A nanobody against a bacterial MIP18 family-like domain-containing protein

Our target, a bacterial MIP18 family-like domain-containing protein, has this sequence: MATVDEVRAALRQVIDPEIGHNLVDLGLIYGIDVEEDRVGVTMTFSTPGCPMHDVLVTGVERVVRALPGVSKVDVKVVWDPPWHPGMMADSVRKALGR

Our binder, a nanobody, starts from this one: QWQLVESGGGLVQAGGSLRLSCTASGFTSNVSIMGWYRQTAGNEREWVAFINSEGRAGYADSVKGRFTISRDNAKNTVYLQMNSLKPEDTAVYYCAAINFRRYDTNWYWGQGTPVTVSS

The two are predicted to dock like this:
């Protein structure tokens, strides 16, 4: 059975190609829930309507499904509360001039 | 059963300060995101600030630099320090706690605490 911490670590492998930083450090992962072999990931994006969103969702599914003990992955995109640059790790925020 | 209890609202002169608090009770685990929304009569509820379990915070542009959100994870309590208050900050302030899950994202709301800023 995967842990929430193992899922979060795997999600650091998913890089937003426009920004060059991983989804966890960008503050885009709002929730992770694990029930036996099933993992749910709730995430957001900084702007709606970007065509890269489907690519990133697929990347999240792939890295989480690759974890031992995971057979089903569900990814949910939410827009409330709205993402804010303050949610980024300090090092990422400074690197982006925010 | 989760409950959210707000306190700290009231009447204050423009330029003054208030500190709101919100305690979540009945929890068996930590809440992922807590925050504050506000609402004036006849308008939609407006996001004010939120803070995640790592202490990272976001603010609406209208309050940035004047309001500060903080949380005590051990007590499941969130605070909103409101400084340099303006009449346009007058609203009912609602605490929100959000537990994000794939099947149902549970939003929990307090009863609201009125804040009136007089000119």
């Amino acid at each position: 059975m995967a842990t929430v911490d193992e899922v979060r670590a795997a999600l650091r492998q998913v890089i937003d190609p426009e920004i060059g930083h991983n989804l966890v450090d960008l503050g885009l992962i709002y929730g992770i829930d694990v029930e036996e072999d099933r993992v749910g990931v709730t995430m957001t994006f900084s702007t709606p309507g970007c065509p890269m969103h489907d690519v990133l969702v697929t990347g999240v599914e792939r890295v989480v499904r690759a974890l031992p003990g995971v057979s089903k992955v569900d990814v949910k995109v939410v827009w409330d509360p709205p993402w804010h640059p303050g949610m980024m790790a300090d090092s990422v925020r400074k690197a982006l001039g925010r | 059963q989760w409950q959210l209890v707000e306190s700290g609202g009231g009447l204050v002169q423009a330029g003054g300060s208030l500190r709101l608090s919100c305690t979540a009770s009945g929890f068996t685990s930590n809440v992922s995101i807590m925050g504050w929304y506000r609402q004036t009569a006849g308008n939609e509820r407006e996001w004010v600030a939120f803070i995640n379990s790592e202490g990272r915070a976001g603010y609406a542009d209208s309050v940035k630099g004047r309001f500060t959100i903080s949380r005590d994870n051990a007590k499941n309590t969130v605070y909103l320090q409101m400084n340099s208050l303006k009449p346009e900050d007058t609203a009912v302030y609602y605490c929100a706690a959000i537990n994000f899950r794939r099947y149902d994202t549970n939003w929990y709301w307090g009863q609201g605490t009125p804040v009136t800023v007089s000119s």

The site joins the target's strands, including Y30, D33, D74 and K76, to its stretch from D80 to A89. The nanobody's CDR3 lies along the strands, its CDR2 gathers around target M87, and its framework residues Y37 and W47 meet the target's loop from D80 to H84. Numbering runs sequentially along each chain, with no antibody scheme. Every structure and binding effect here comes from computation rather than experiment. Each step edits the best design so far, and only predicted gains are carried forward.

1. We begin with G58I in CDR2, which is predicted to bind worse. The glycine only grazes target H84 and M87, and with isoleucine the nanobody can no longer be placed reliably. Glycine has no side chain and allows unusual backbone angles, so either crowding or backbone strain could be responsible.

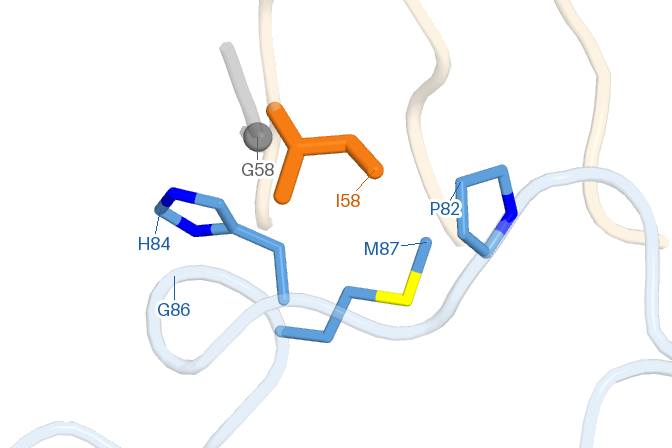
G58I near target P82, H84 and M87, with the old side chain in gray, the new one in orange and target residues in blue. The close-ups each come from a single predicted structure, whose polar contacts are dashed; the description keeps to bonds found in a majority of the models.

2. Next come N99R and F100Y in CDR3, and predicted binding is improved. Position 99 makes no lasting contact with the target before or after. F100 rests against target Y30, T42, V78 and P81, whereas Y100 rests against target Y30, G31 and T42. Elsewhere, binder R56 gains a hydrogen bond to the backbone of target V24, and the backbone of binder D104 gains one to target K76. The loop may be settling better, though we cannot separate the two edits. We keep both.

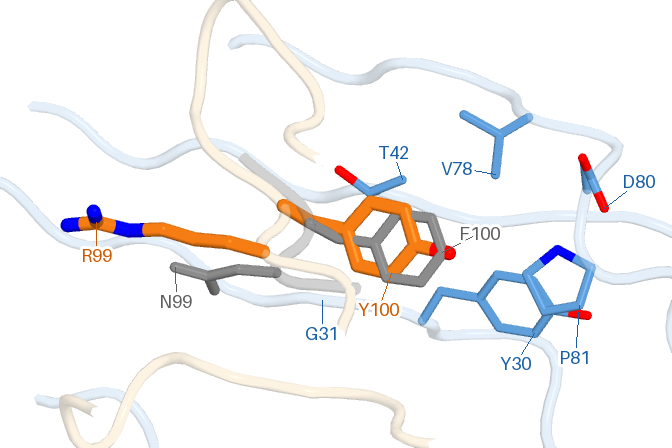
F100Y and N99R, with target Y30, G31, T42, V78 and P81.

3. R102D, also in CDR3, gives a predicted loss. The arginine forms a salt bridge with target D74 and lies against target R38, V39 and G40. Aspartate gives up those contacts and sits near target D33 and E35, where its negative charge is probably repelled.

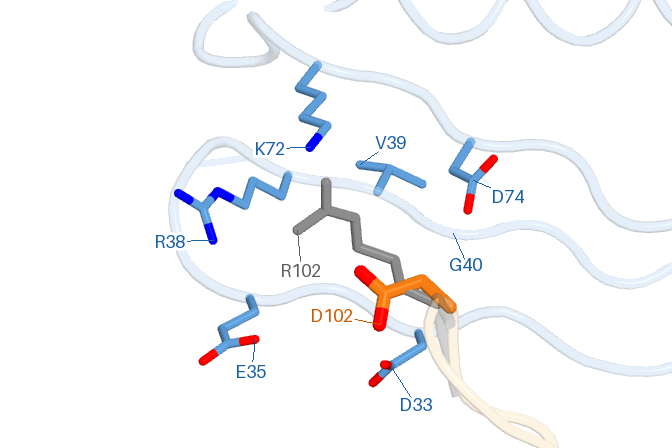
R102D among target D33, E35, R38 and D74.

4. With S32V in CDR1 and I98L in CDR3, predicted binding is reduced. Valine, like serine, only brushes target Y30 and G31. Position 98 trades target P81 for target Y30, while binder Y100 loses its contacts with target Y30 and G31. Leucine may be displacing the tyrosine, at a cost that new hydrogen bonds elsewhere do not repay, but neither edit is tested alone.

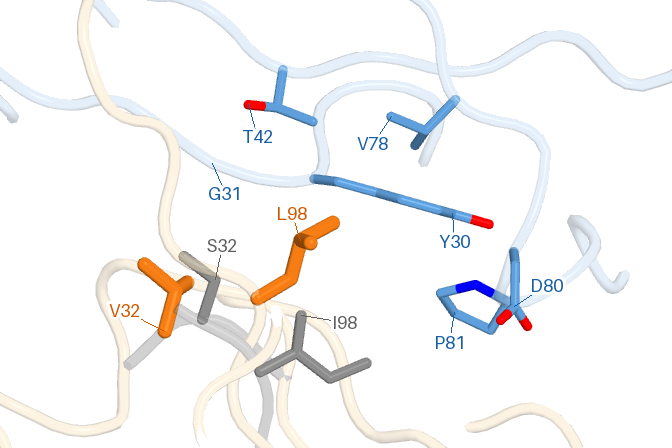
I98L and S32V, with target Y30, G31 and P81.

5. The CDR2 edit R56F is predicted to bind far worse. Both side chains lie against target M87, M88 and A89, but arginine also donates hydrogen bonds to the backbone of target V24 and M87. A phenyl ring cannot do that, which suggests that covering this patch is not enough.

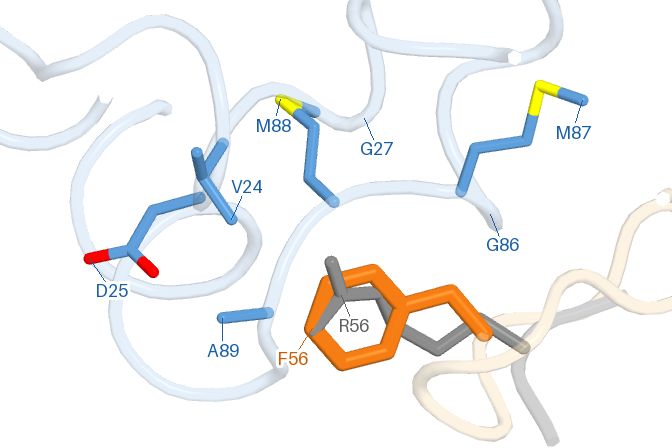
R56F beside target V24, M87, M88 and A89.

6. Pairing R102M with D104N in CDR3 leaves predicted binding essentially unchanged. Methionine loses the salt bridge to target D74, but it still lies along target R38, V39 and G40, and it removes a positive charge near target R38 and K72. The backbone hydrogen bonds from the edited positions to target D33 and K76 survive. Gains and losses may cancel, and we keep neither edit.

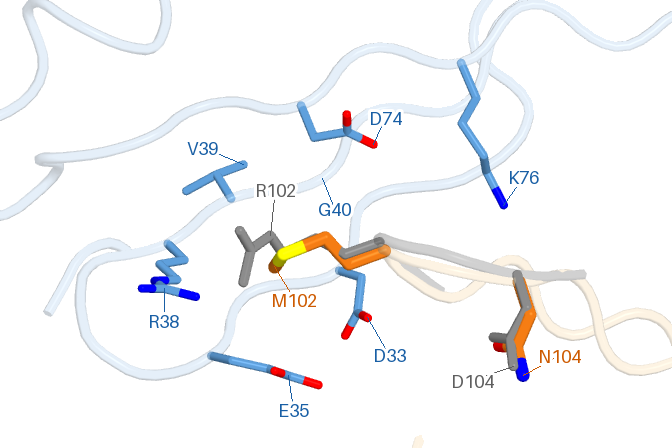
R102M and D104N, with target D33, R38, D74 and K76.

7. Y103F and W107Y, again in CDR3, bring a predicted gain. Position 103 leans on target D74 with or without its hydroxyl. At 107, tryptophan's packing against target D80 and P81 gives way to a hydrogen bond from tyrosine to D80. A hydroxyl suits that carboxylate and may explain the gain, although the edits come together and some contacts fade, including that of binder I98 with target P81. Both edits join the best design so far.

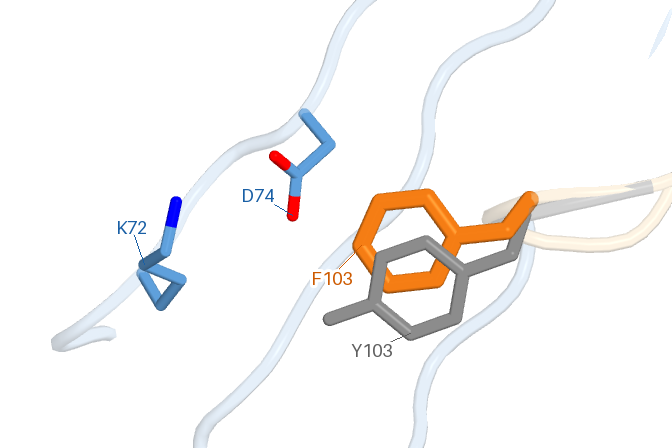
Y103F beside target K72 and D74.

8. G58L in CDR2 produces a large predicted loss. Where glycine sits lightly by target H84 and M87, leucine leaves no dependable model of the complex. It branches farther from the backbone than isoleucine, so the difficulty seems to go beyond one side chain's shape.

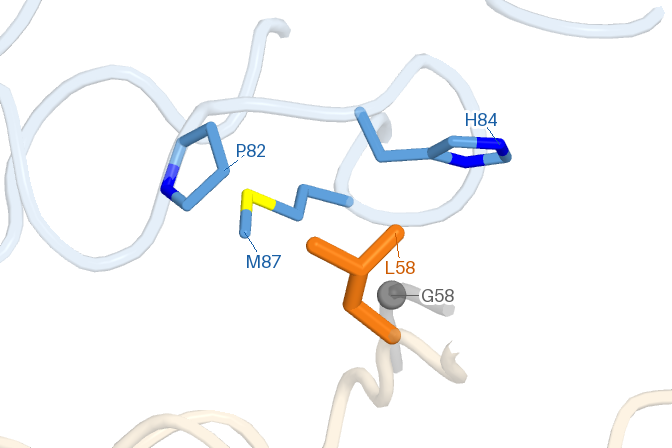
G58L near target P82, H84 and M87.

9. When S32N in CDR1 accompanies G58R, predicted binding is greatly reduced. Both original residues touch the target only lightly, and the new complex is too uncertain to read contacts from. The earlier edits at 58 make arginine the likelier cause, though asparagine may contribute.

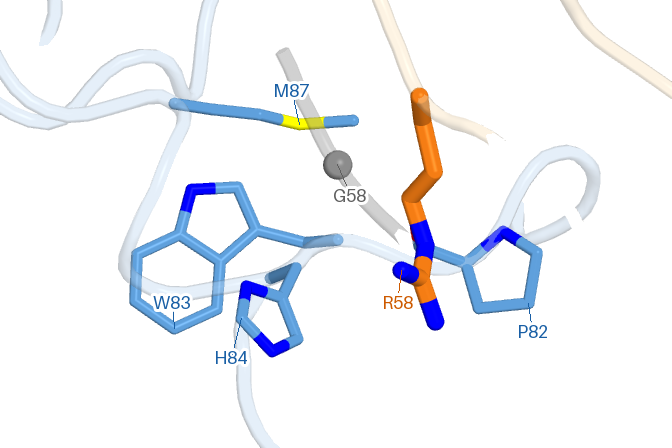
G58R with target P82, W83, H84 and M87.

10. I98D in CDR3 is predicted to bind worse. By now the isoleucine just skims target P81, and aspartate makes a salt bridge with target K76. However, binder I33 loses target P81, and binder Y100 loses target Y30 and G31, as it does in step 4. Isoleucine may matter mainly for positioning its neighbours, which a new salt bridge would not replace.

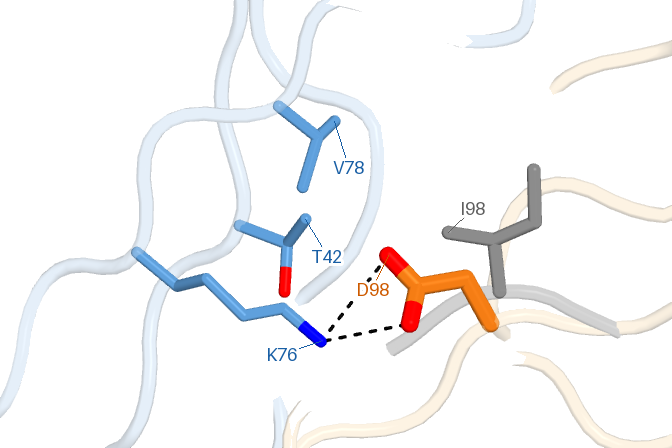
I98D with target T42, K76 and V78, the old binder superimposed on the new pose.

11. Two CDR2 edits, F50Y and R56P, sharply reduce predicted binding. Beforehand, F50 sits against target P81 and M87, and R56 hydrogen-bonds to the backbone of target M87. Afterwards, no trustworthy arrangement emerges. Proline cannot donate that bond and restricts the loop, while tyrosine adds a hydroxyl at a nonpolar contact, so either could do harm.

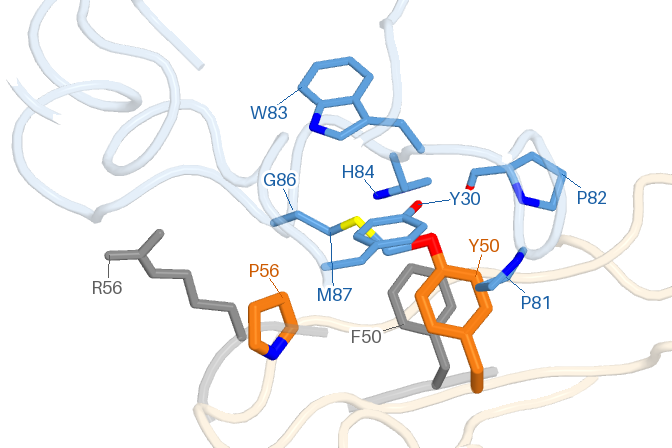
R56P and F50Y, with target Y30, P81, H84 and M87.

12. G58Q together with Y100F is predicted to bind much worse. In the best design so far, Y100 contacts target Y30, G31, T42 and V78 and hydrogen-bonds to the backbone of target D80. Phenylalanine lacks the hydroxyl for that bond. But the edited nanobody has no reliable placement, as also happens with single edits at 58, so we cannot tell what the hydroxyl is worth.

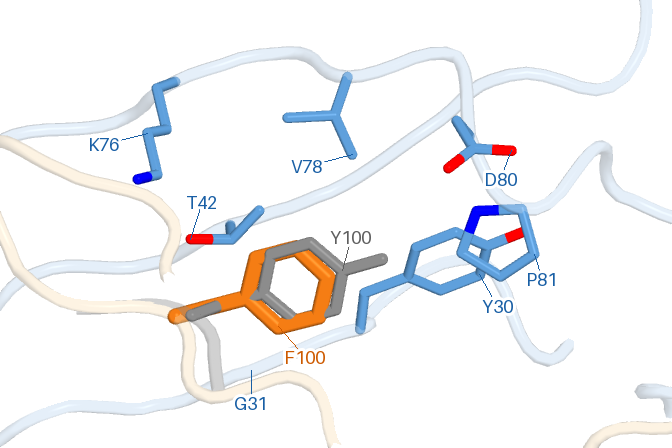
Y100F among target Y30, G31, T42, V78 and D80.

13. With S32D in CDR1, the design is predicted to bind better. Serine brushes target Y30 and G31, and aspartate brushes those and target I32. Such faint contacts do not explain the gain, though longer-range electrostatics might. We carry the edit forward.

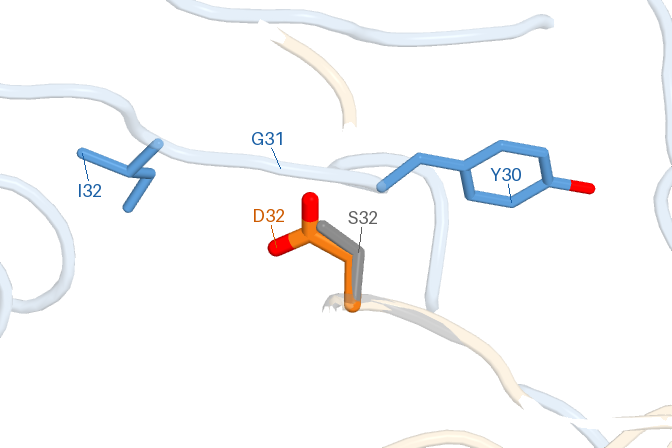
S32D beside target Y30, G31 and I32.

14. A57S and G58L in CDR2 give a large predicted loss. Position 57 stays at the fringe of the interface, and this time leucine does settle against target H84 and M87. Meanwhile, binder F50 loses target M87, and binder Y37 loses its hydrogen bond to target D80. A side chain at 58 may wedge the surfaces apart, which would fit every replacement tried there.

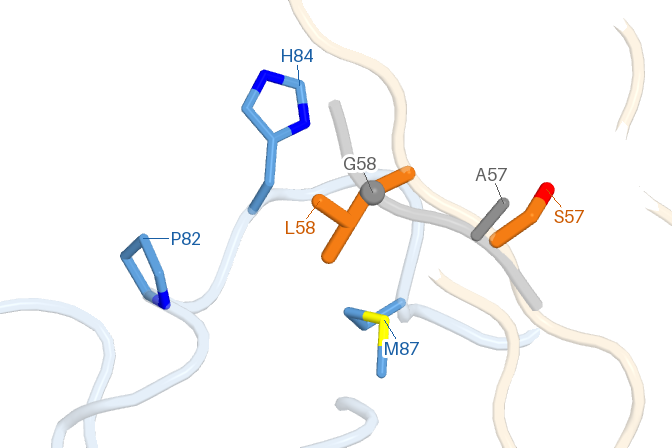
G58L and A57S near target P82, H84 and M87.

15. For F50R in CDR2, predicted binding is greatly reduced. Arginine retains the contacts with target P81 and M87 and even adds a hydrogen bond to target Y30, so the contacts alone do not explain the loss. Presumably it is costly to bury a charge against proline and methionine, where an aromatic ring fits comfortably.

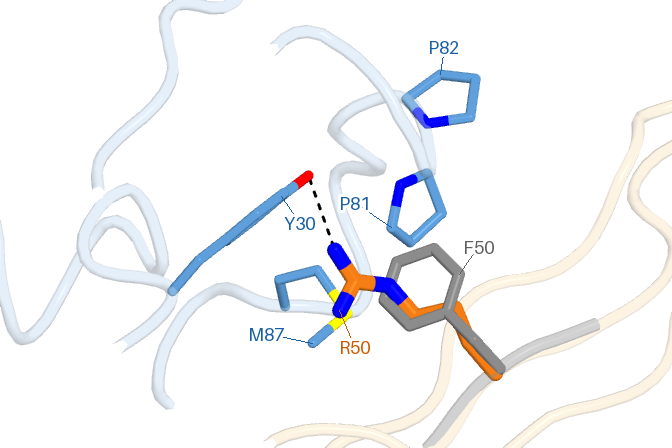
F50R with target Y30, P81, P82 and M87.

16. After N30I in CDR1, predicted binding is about the same. Neither side chain holds a steady contact with the target, which probably explains the indifference. The asparagine stays.

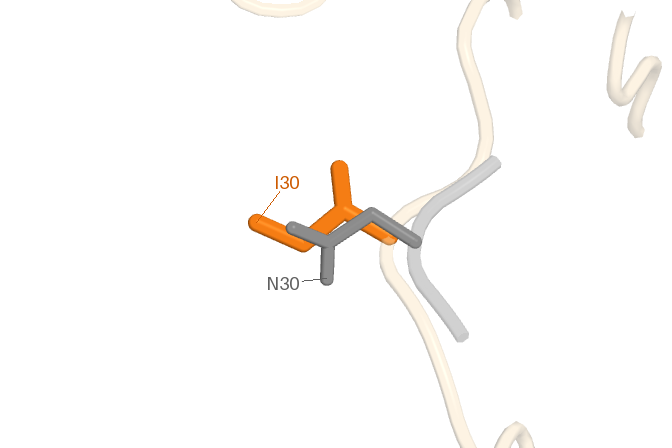
N30I, with no target residue near enough to be drawn.

17. D32R in CDR1 with N52D in CDR2 is predicted to bind far worse. Position 32 goes from light contact around target Y30 to placing a positive charge near target R8. Position 52 still lies against target M87, but now presents a charge to that nonpolar side chain. Repulsion and charge burial are both plausible, and this step cannot distinguish them.

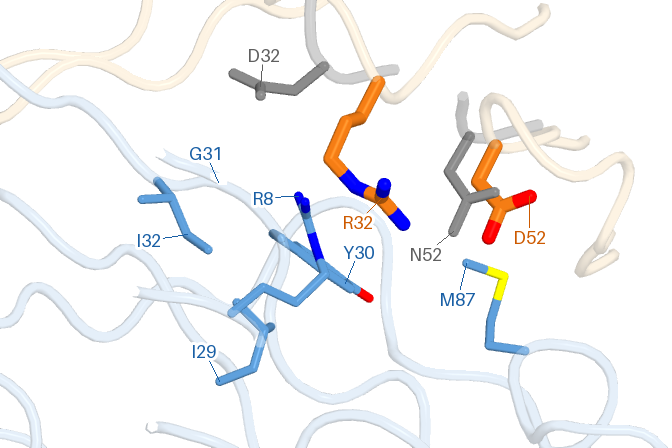
D32R and N52D, with target R8, Y30, G31 and M87.

The best design overall is the one from step 13. It carries S32D, N99R, F100Y, Y103F and W107Y, and it is predicted to bind far better than the start, with a confidently modelled interface.

Here is its sequence: QWQLVESGGGLVQAGGSLRLSCTASGFTSNVDIMGWYRQTAGNEREWVAFINSEGRAGYADSVKGRFTISRDNAKNTVYLQMNSLKPEDTAVYYCAAIRYRRFDTNYYWGQGTPVTVSS

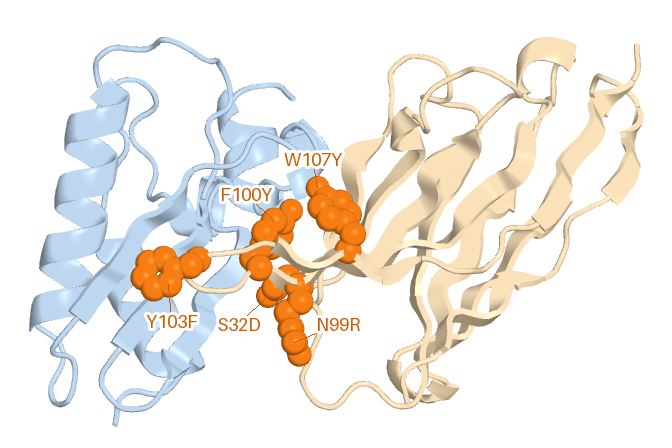
The whole final complex, with the target in pale blue, the binder in pale orange and the side chains that differ from the start as orange spheres.

So what does this target want? Around target Y30, P81 and M87, the predictions favor nonpolar and aromatic surfaces, supplied by binder I33, F50 and Y100, with I98 apparently in support. They also favor well-placed hydrogen bonds: binder R56 to the backbone of target V24 and M87, binder Y37 and Y107 to target D80, and the CDR3 backbone to target D33 and K76. On the binder, position 102 does better with a long side chain, arginine or seemingly methionine, and aspartate fares best of the residues tried at 32.

The predictions argue against putting a charge at binder position 50 or 98, an acid at 102, or a ring in place of R56. Most consistently, they favor keeping glycine at 58, even though it hardly touches the target.